The target is AsnC, a regulatory protein from Actinomycetes, in a sequence that may cover just one domain. Its binding site is a strand and a neighbouring helix.

Target sequence: MLNIDQLDVELLRLLERDARTGVVELSTTLGISRNTVQARIRRLEESGLISGYRPEFDLTKAGLVVQAFIALETEQDSLKKIIEQLVAIPQVLEVHVITGREDLLVRVATATQPDLQMLVERIVGFAGVVHSNTALTLTTPVPHRAVPPLADMAKDTGWGRSTAAPRG

Starting minibinder, 65 residues long: NSNEIASVEIDAETDSFEDAAERLEEAFAESSYVVITVSIDNDPDDIEFFNRVLDVIFELLEEYQ

A model of the two together, with the target as the first chain:
């Protein structure tokens, strides 16, 4: 398991806020050498903890203002086929296999109410879909984020500025 | 009371459109935050019910938000 320390967390925190933050600014802000910044980032990338870099989008500004979660109950042995059909729909943002009555949780975004209605009708019409439950998304007070749990995991670790933690 | 969170769970199997619409109107009038779910089966009557209920929800969202 990759062991991250408080320096790693602060580096990740700055990058989550603005991934375009350059090595010089990171070095200055954290009070460490540019070589140390680069080595830490490379290690986090090579480990796969940093899995990539991508812009963050505000779909509401793009006009995709109708958002919902659709939970689907499916017939036995239909799950894989239904997932494949969902992947083909541009308005489907995420698909999760879940436990309970429903088998899938689908996050969607559409531009208009009629688009959501058509989308639900299409999805419910897939062979093997028995039941659906649509929950409209009113607000998203906490958007997707990853650093807080990483920071919690590292809260009792050293800062690492003096390389005091390299043996541990 | 206007700061209450209301939850409106609508199920095409057990609710009439008229009852669902009434419950939605009451929730929006009395609560600051309304959580809405709509459950349907894969049949044409349930699709029609869904569409009518969504029409009411979005009319209320426009009126209250």
């Amino acid at each position: 398991m990759l062991n991250i320390d408080q320096l790693d967390v602060e580096l990740l925190r700055l990058l989550e806020r603005d991934a375009r933050t350059g090595v010089v600014e990171l070095s200055t802000t954290l009070g460490i050498s540019r070589n140390t910044v680069q080595a830490r980032i490379r290690r986090l990338e090579e480990s796969g903890l940093i899995s990539g870099y991508r812009p963050e989008f505000d779909l509401t500004k793009a006009g995709l203002v109708v958002q919902a979660f659709i939970a689907l109950e499916t017939e036995q042995d239909s799950l894989k086929k239904i997932i494949e059909q969902l992947v083909a729909i541009p308005q489907v943002l995420e698909v999760h296999v879940i436990t309970g009555r429903e088998d899938l949780l689908v996050r969607v975004a559409t531009a208009t109410q009629p688009d959501l209605q058509m989308l639900v009708e299409r999805i419910v019409g897939f062979a093997g879909v028995v039941h659906s439950n649509t929950a409209l998304t009113l607000t998203t007070p906490v958007p997707h984020r990853a650093v807080p749990p990483l920071a919690d995991m590292a809260k009792d670790t050293g800062w690492g500025r003096s390389t005091a933690a390299p043996r541990g | 009371n206007s700061n209450e969170i209301a939850s409106v769970e609508i199920d095409a199997e057990t609710d009439s459109f008229e009852d669902a619409a009434e419950r939605l109107e009451e929730a929006f009038a009395e609560s600051s935050y309304v959580v809405i779910t709509v459950s349907i089966d894969n049949d044409p009557d349930d699709i029609e019910f869904f569409n009518r209920v969504l029409d009411v929800i979005f009319e209320l969202l426009e009126e209250y938000q």

The structures and outcomes here are all computed estimates, and none has been measured. Residues numbered up to 65 below are the binder's, and those from Val66 upward are the target's.

In the starting model, the binder's second strand pairs with the target's strand, as Ile36, Val38 and Ile40 form backbone hydrogen bonds with Leu136, Thr134 and Ser132. A loop follows, and then the binder's second helix lays Ile47, Phe50, Leu54, Ile57 and Phe58 across the target's helix and strand.

Would I47R, F50Y, L54F and F58Y together tighten or loosen the grip on the target?

Result: Loosen it greatly, the prediction says. The original side chains form a nonpolar helix face covering the target from Val124 to Val66, and the variant has no reliable bound position. Added charge, hydroxyl groups and bulk probably suit this surface poorly, though no single mutation can be blamed. The starting design is kept.

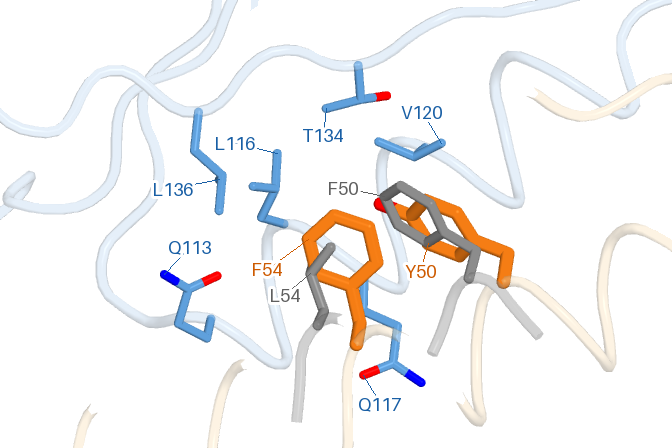
F50Y and L54F, with old side chains in gray, new ones in orange and target residues, including Gln117 and Val120, in blue. Each close-up shows one of several predicted models, with close polar atoms joined by dashes; some don't hold up in repeat predictions, and the text doesn't count them.

Gain, loss or no change from V38M, F50R, N51S and D55R?

Result: A large predicted loss. Phe50 normally rests on the target's Val120, while Asn51 and Asp55 hydrogen-bond to its Gln117. The variant cannot be placed with confidence. The cost of burying arginine where an aromatic ring sat is one plausible cause.

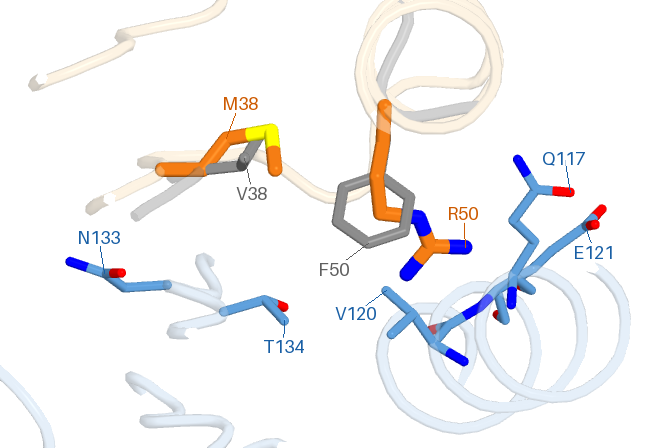
F50R and V38M, overlaid on the earlier design's pose, near target Val120 and Thr134.

Is the I40L variant a stronger binder?

Result: No, it is predicted to be far weaker. Leucine keeps the pairing with target Ser132 but loses a backbone hydrogen bond to His131. Nearby, binder Ser39 and Asn42 lose their hydrogen bonds too, although Leu54 gains some packing. Moving the side chain's branch away from the backbone seems to unsettle this end of the strand.

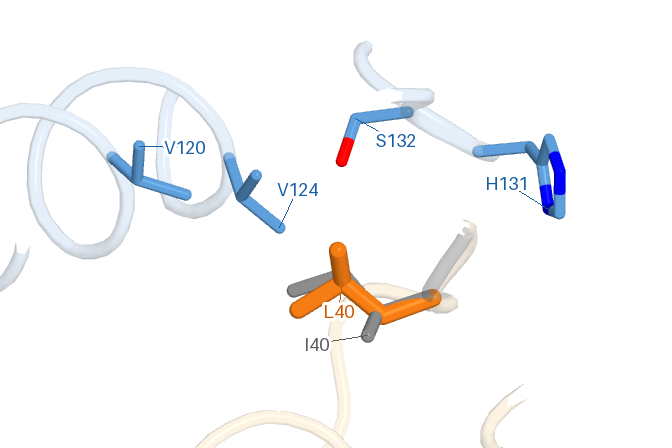
I40L beside target Val120, Val124, His131 and Ser132.

Would T37Y, D41Y, N51Q and L61N tighten or loosen the grip?

Result: Loosen it sharply, as modelled. Beforehand, Thr37 lies against target Ala135, Asp41 bonds to His131, Asn51 meets Gln117 and Leu61 grazes Leu138. Afterwards, no convincing complex emerges. The tyrosines may be too bulky beside the paired strands, but their effect is not isolated.

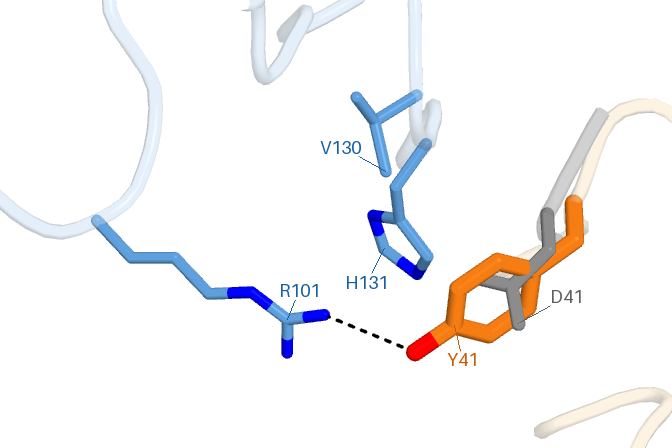
D41Y near target Arg101, Val130 and His131.

Gain, loss or no change from T37S?

Result: A predicted gain. Serine keeps threonine's hydroxyl and drops its methyl group, and this strand position still sits against target Ala135. The smaller residue may fit more easily, although the contacts reveal no reason. T37S is carried forward in the best design so far.

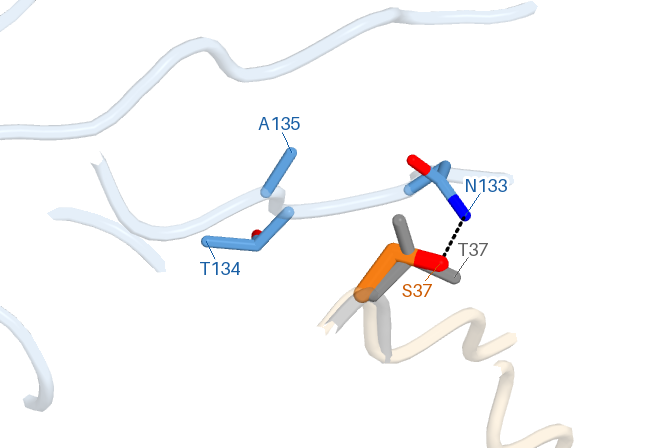
T37S opposite target Asn133, Thr134 and Ala135.

Does adding I36V make a stronger binder?

Result: No, it is expected to bind about as well. Either residue pairs with target Leu136 through the backbone. Both branch at the beta carbon, a shape that suits strands, which may explain the tolerance. Ile36 stays.

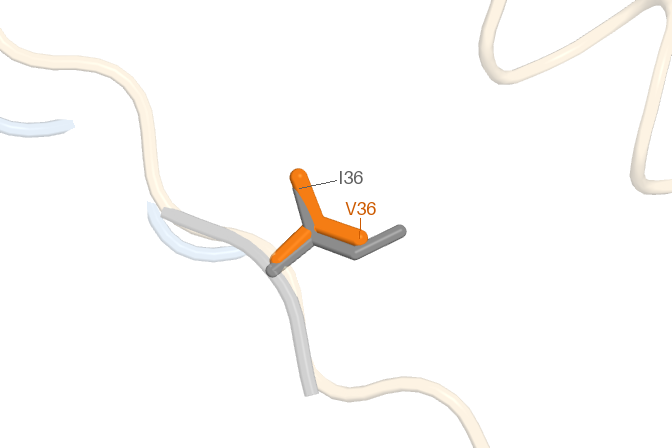
I36V, with no target residue close enough to draw.

Would S37D tighten or loosen the grip?

Result: Loosen it, by prediction. Aspartate keeps the contact with target Ala135, and also leans on Asn133 and hydrogen-bonds to it. Partly stripping water from a charged group may cost more than the new bond repays, so extra contacts need not mean a better design.

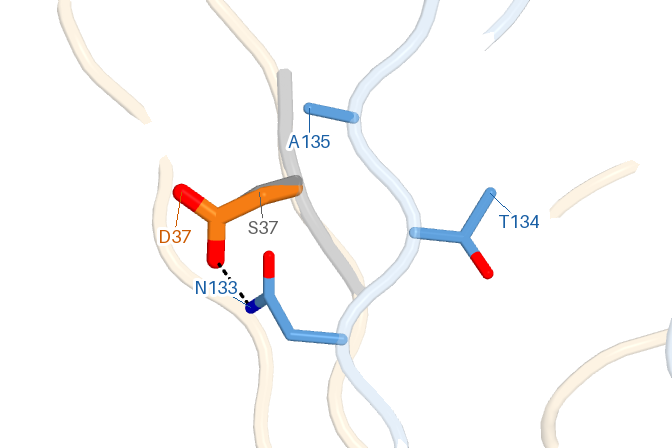
S37D beside target Asn133 and Ala135.

Gain, loss or no change from I40V?

Result: A large computed loss. Pairing with target Ser132 survives, while the backbone bond to His131 disappears, as it does with leucine. Valine retains beta branching and leucine retains size, so position 40 appears to need both, as isoleucine provides.

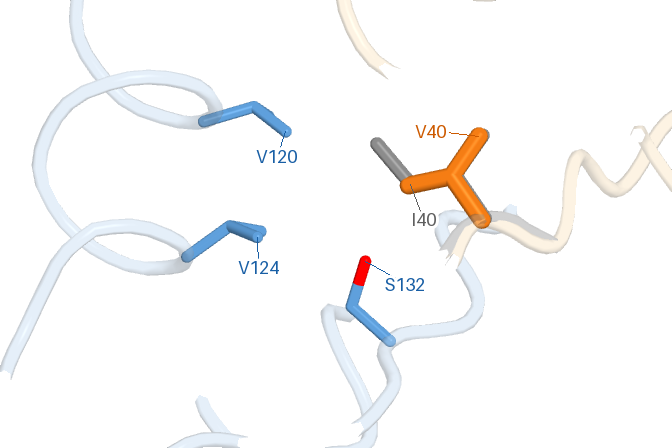
I40V near target Val120, Val124 and Ser132.

Is the V38T variant a stronger binder?

Result: No, it is modelled as much weaker. The backbone still pairs with target Thr134, but binder Asn42 loses its bond to Val129 and Leu54 picks up Gln113. Threonine has nearly valine's shape, which suggests that a polar hydroxyl is unwelcome at this spot in the strand.

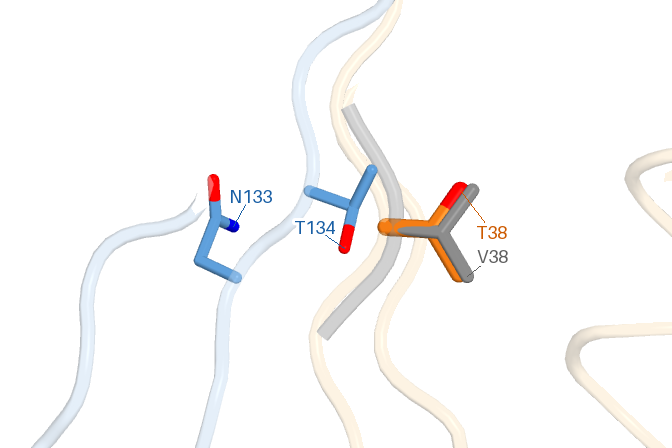
V38T alongside target Asn133 and Thr134.

Would F17P, I36V, N42P and I57V tighten or loosen the grip?

Result: Neither, in the prediction. Position 17, in the first helix, has no lasting target contact, and Val36 keeps its pairing. In the loop, Pro42 gives up hydrogen bonds to target Val129 and Val130 but stays nestled against Val124 and Val130. The shorter Val57 only brushes Leu136. The loop's bonds may be dispensable, or opposing effects may cancel. None of these mutations is kept.

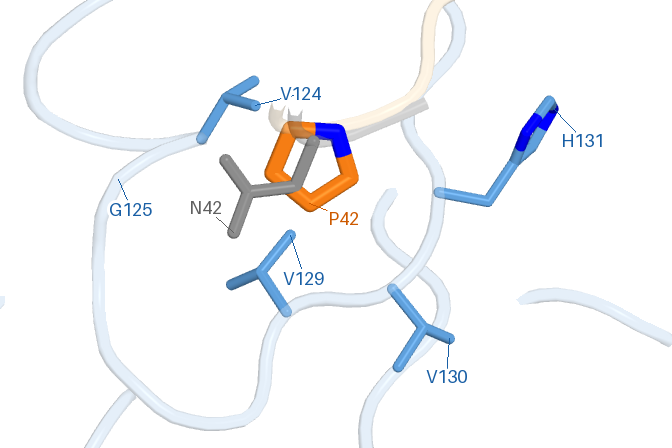
N42P among target Val124, Val129 and Val130.

Gain, loss or no change from I36L, S37N, I40N and N51A?

Result: A heavy predicted loss. These mutations alter the strand running from target Leu136 to Ser132, plus a helix contact with Gln117, and leave no trustworthy bound arrangement. Given how sensitive position 40 is, polar asparagine there is a reasonable suspect.

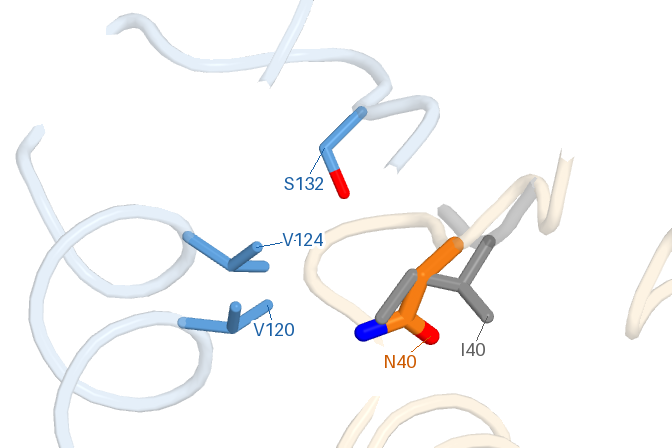
I40N next to target Val120, Val124 and Ser132.

Is the S39L variant a stronger binder?

Result: No, its expected binding is far weaker. Ser39 hydrogen-bonds across the paired strands to target Asn133, whereas leucine's side chain can only press against it. A new backbone bond from binder Val38 to Asn133 does not rescue the variant. The target's amide apparently prefers a small polar neighbour.

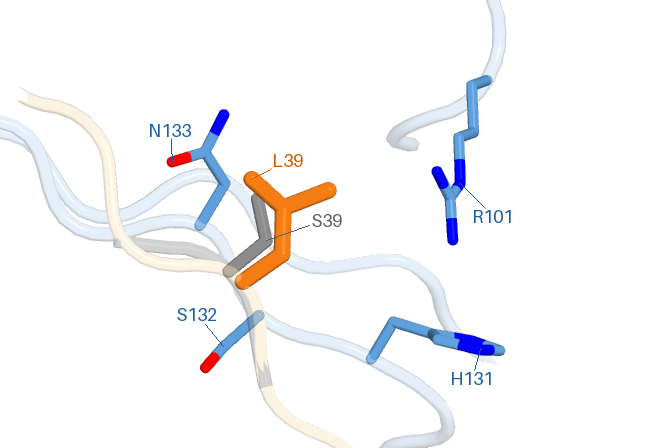
S39L with target Arg101, His131, Ser132 and Asn133.

Would V38M, D41E, L54F and I57Y tighten or loosen the grip?

Result: Loosen it, as computed. Met38 stays paired and Tyr57 still meets target Leu136, but Glu41 loses the hydrogen bond to His131 and Phe54 leaves Leu116. Binder Asn51 also parts from Gln117, and Asp55 loses its bond to Gln113, despite new packing elsewhere on Leu138 and Val124. The larger side chains may nudge the helix out of place.

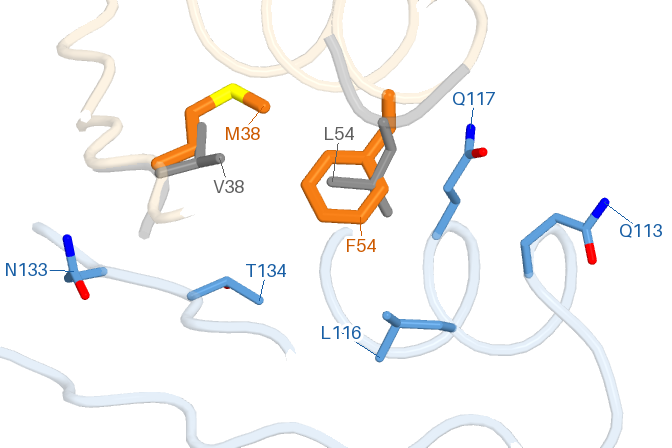
L54F and V38M near target Leu116, Gln117 and Thr134.

Gain, loss or no change from N51Q alone?

Result: A modelled loss. This helix residue still lies against target Gln117, but the hydrogen bond from its backbone is gone. Glutamine carries the same amide on a longer arm, and that extra length may disturb the geometry.

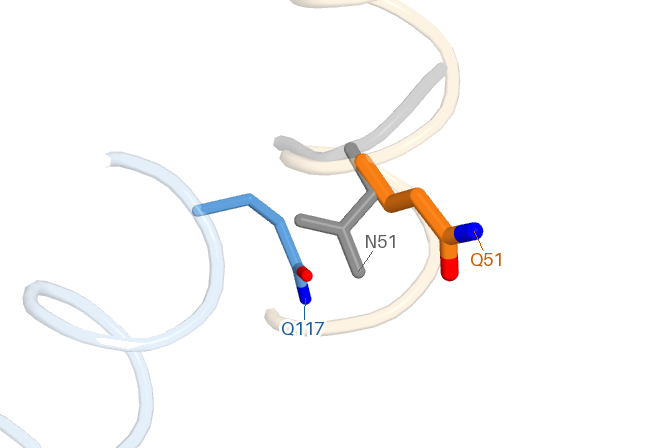
N51Q beside target Gln117.

Is the V35A variant a stronger binder?

Result: Yes, it is predicted to be stronger. Position 35, early in the second strand, only skims target Leu138 before and after, so the contacts leave the gain unexplained. V35A joins T37S in the best design so far.

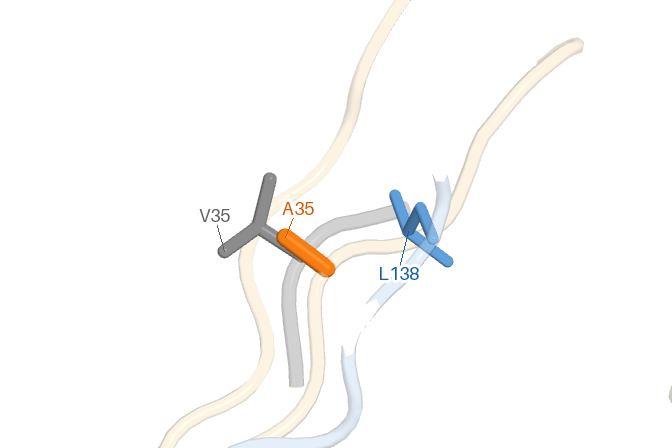
V35A near target Leu138.

Would L61K tighten or loosen the grip?

Result: Neither, going by the prediction. Neither residue holds a stable target contact from this position late in the second helix, and lysine can probably keep its charge in water. Binder Phe58 loses its contact with Leu136 without an evident net cost. Leu61 stays.

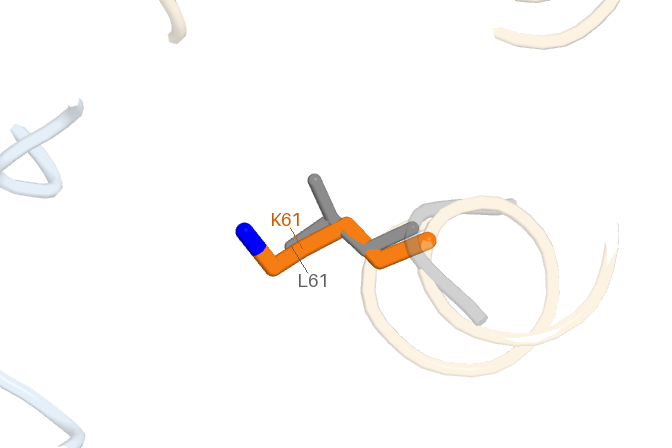
L61K, with no target residue near enough to show.

Gain, loss or no change from V38L?

Result: A computed loss. The backbone bond to target Thr134 persists and binder Leu54 gains contact with Gln113, so the contacts explain little. Taken with the threonine result, this suggests that position 38 is best filled by something both nonpolar and compact.

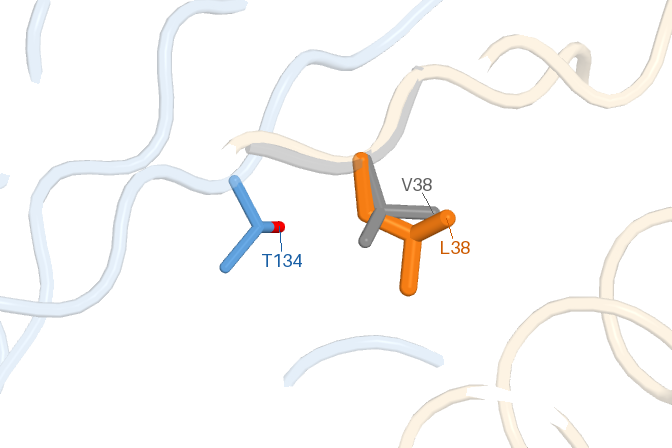
V38L opposite target Thr134.

Is the variant with Y33V, V34A, N42P and L54I a stronger binder?

Result: Yes, stronger in the prediction. The trimmed loop residues 33 and 34 still only graze target Leu138. Pro42 again rests on Val124 and Val130 without asparagine's hydrogen bonds, and Ile54 trades Leu116 for Gln113 while keeping Gln117. Binder Ile36 now reaches Leu138, and the Ile40 backbone adds a bond to Ser132. A stiffer loop and less bulk may seat the strand better, but the credit belongs to the group. All four are carried forward.

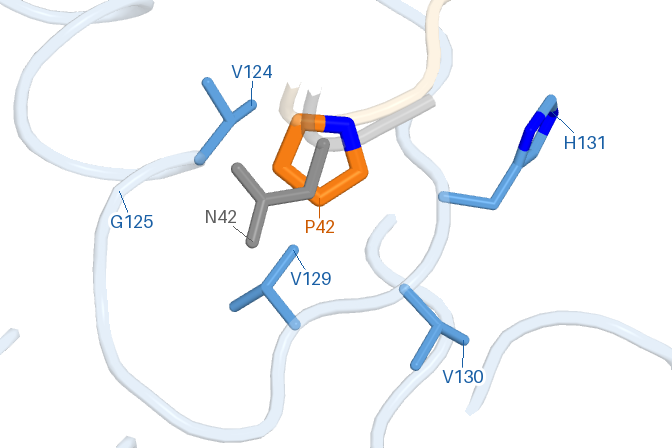
N42P beside target Val124, Val130 and His131.

Would S37H, V38N, I57L and F58Y tighten or loosen the grip?

Result: Loosen it greatly, as modelled. In the best design so far, Ser37 bonds to target Asn133, Val38 pairs with Thr134, Ile57 touches Leu136 and Phe58 covers Val66, Gln113 and Leu136. The variant finds no dependable placement. Added polarity at 38 and 58 is a possible cause, though the mutations cannot be separated.

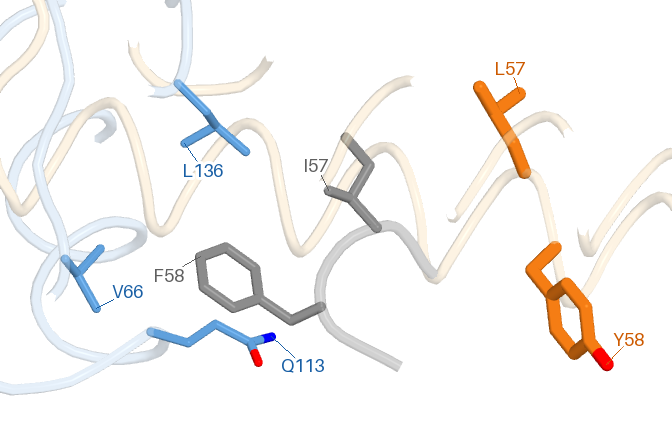
F58Y and I57L, overlaid on the earlier design's pose, near target Val66, Gln113 and Leu136.

The best design overall carries Y33V, V34A, V35A, T37S, N42P and L54I. It is predicted to bind far better than the starting design, with a confidently modelled interface.

Final sequence: NSNEIASVEIDAETDSFEDAAERLEEAFAESSVAAISVSIDPDPDDIEFFNRVIDVIFELLEEYQ

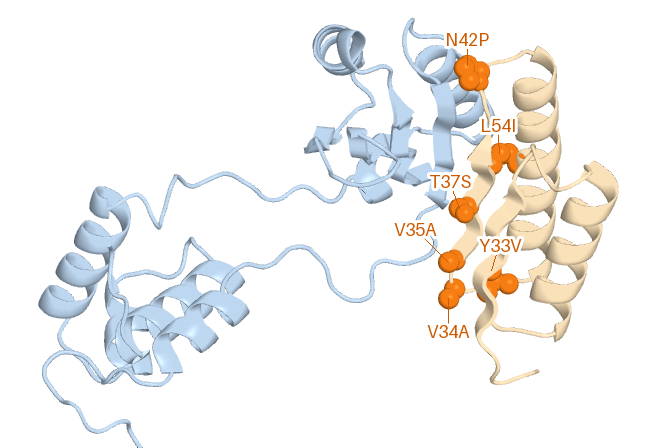
The whole final complex, with the target pale blue, the binder pale orange and side chains that differ from the start as orange spheres.

Against this target, the predictions favor a binder strand whose backbone at 36, 38 and 40 pairs with the target's Leu136, Thr134 and Ser132. These positions suit nonpolar, beta-branched side chains: isoleucine or valine at 36, valine at 38 and isoleucine at 40. Between them, small neutral serines at 37 and 39 suit the target's Asn133. Alanine is preferred to valine at 35. In the following loop, the favored design has Asp41 bonding to the target's His131 and Pro42 lying on its valines.

On the binder's helix, the predictions favor a nonpolar face of Ile47, Phe50, Ile54, Ile57 and Phe58, with Asn51 and Asp55 meeting the target's glutamines, although apart from Asn51 these positions are varied only in groups. They disfavor combinations that add bulk or charge to that face, along with aspartate at 37, leucine at 39 and glutamine at 51. Even conservative swaps at 38 and 40 weaken predicted binding and are best avoided.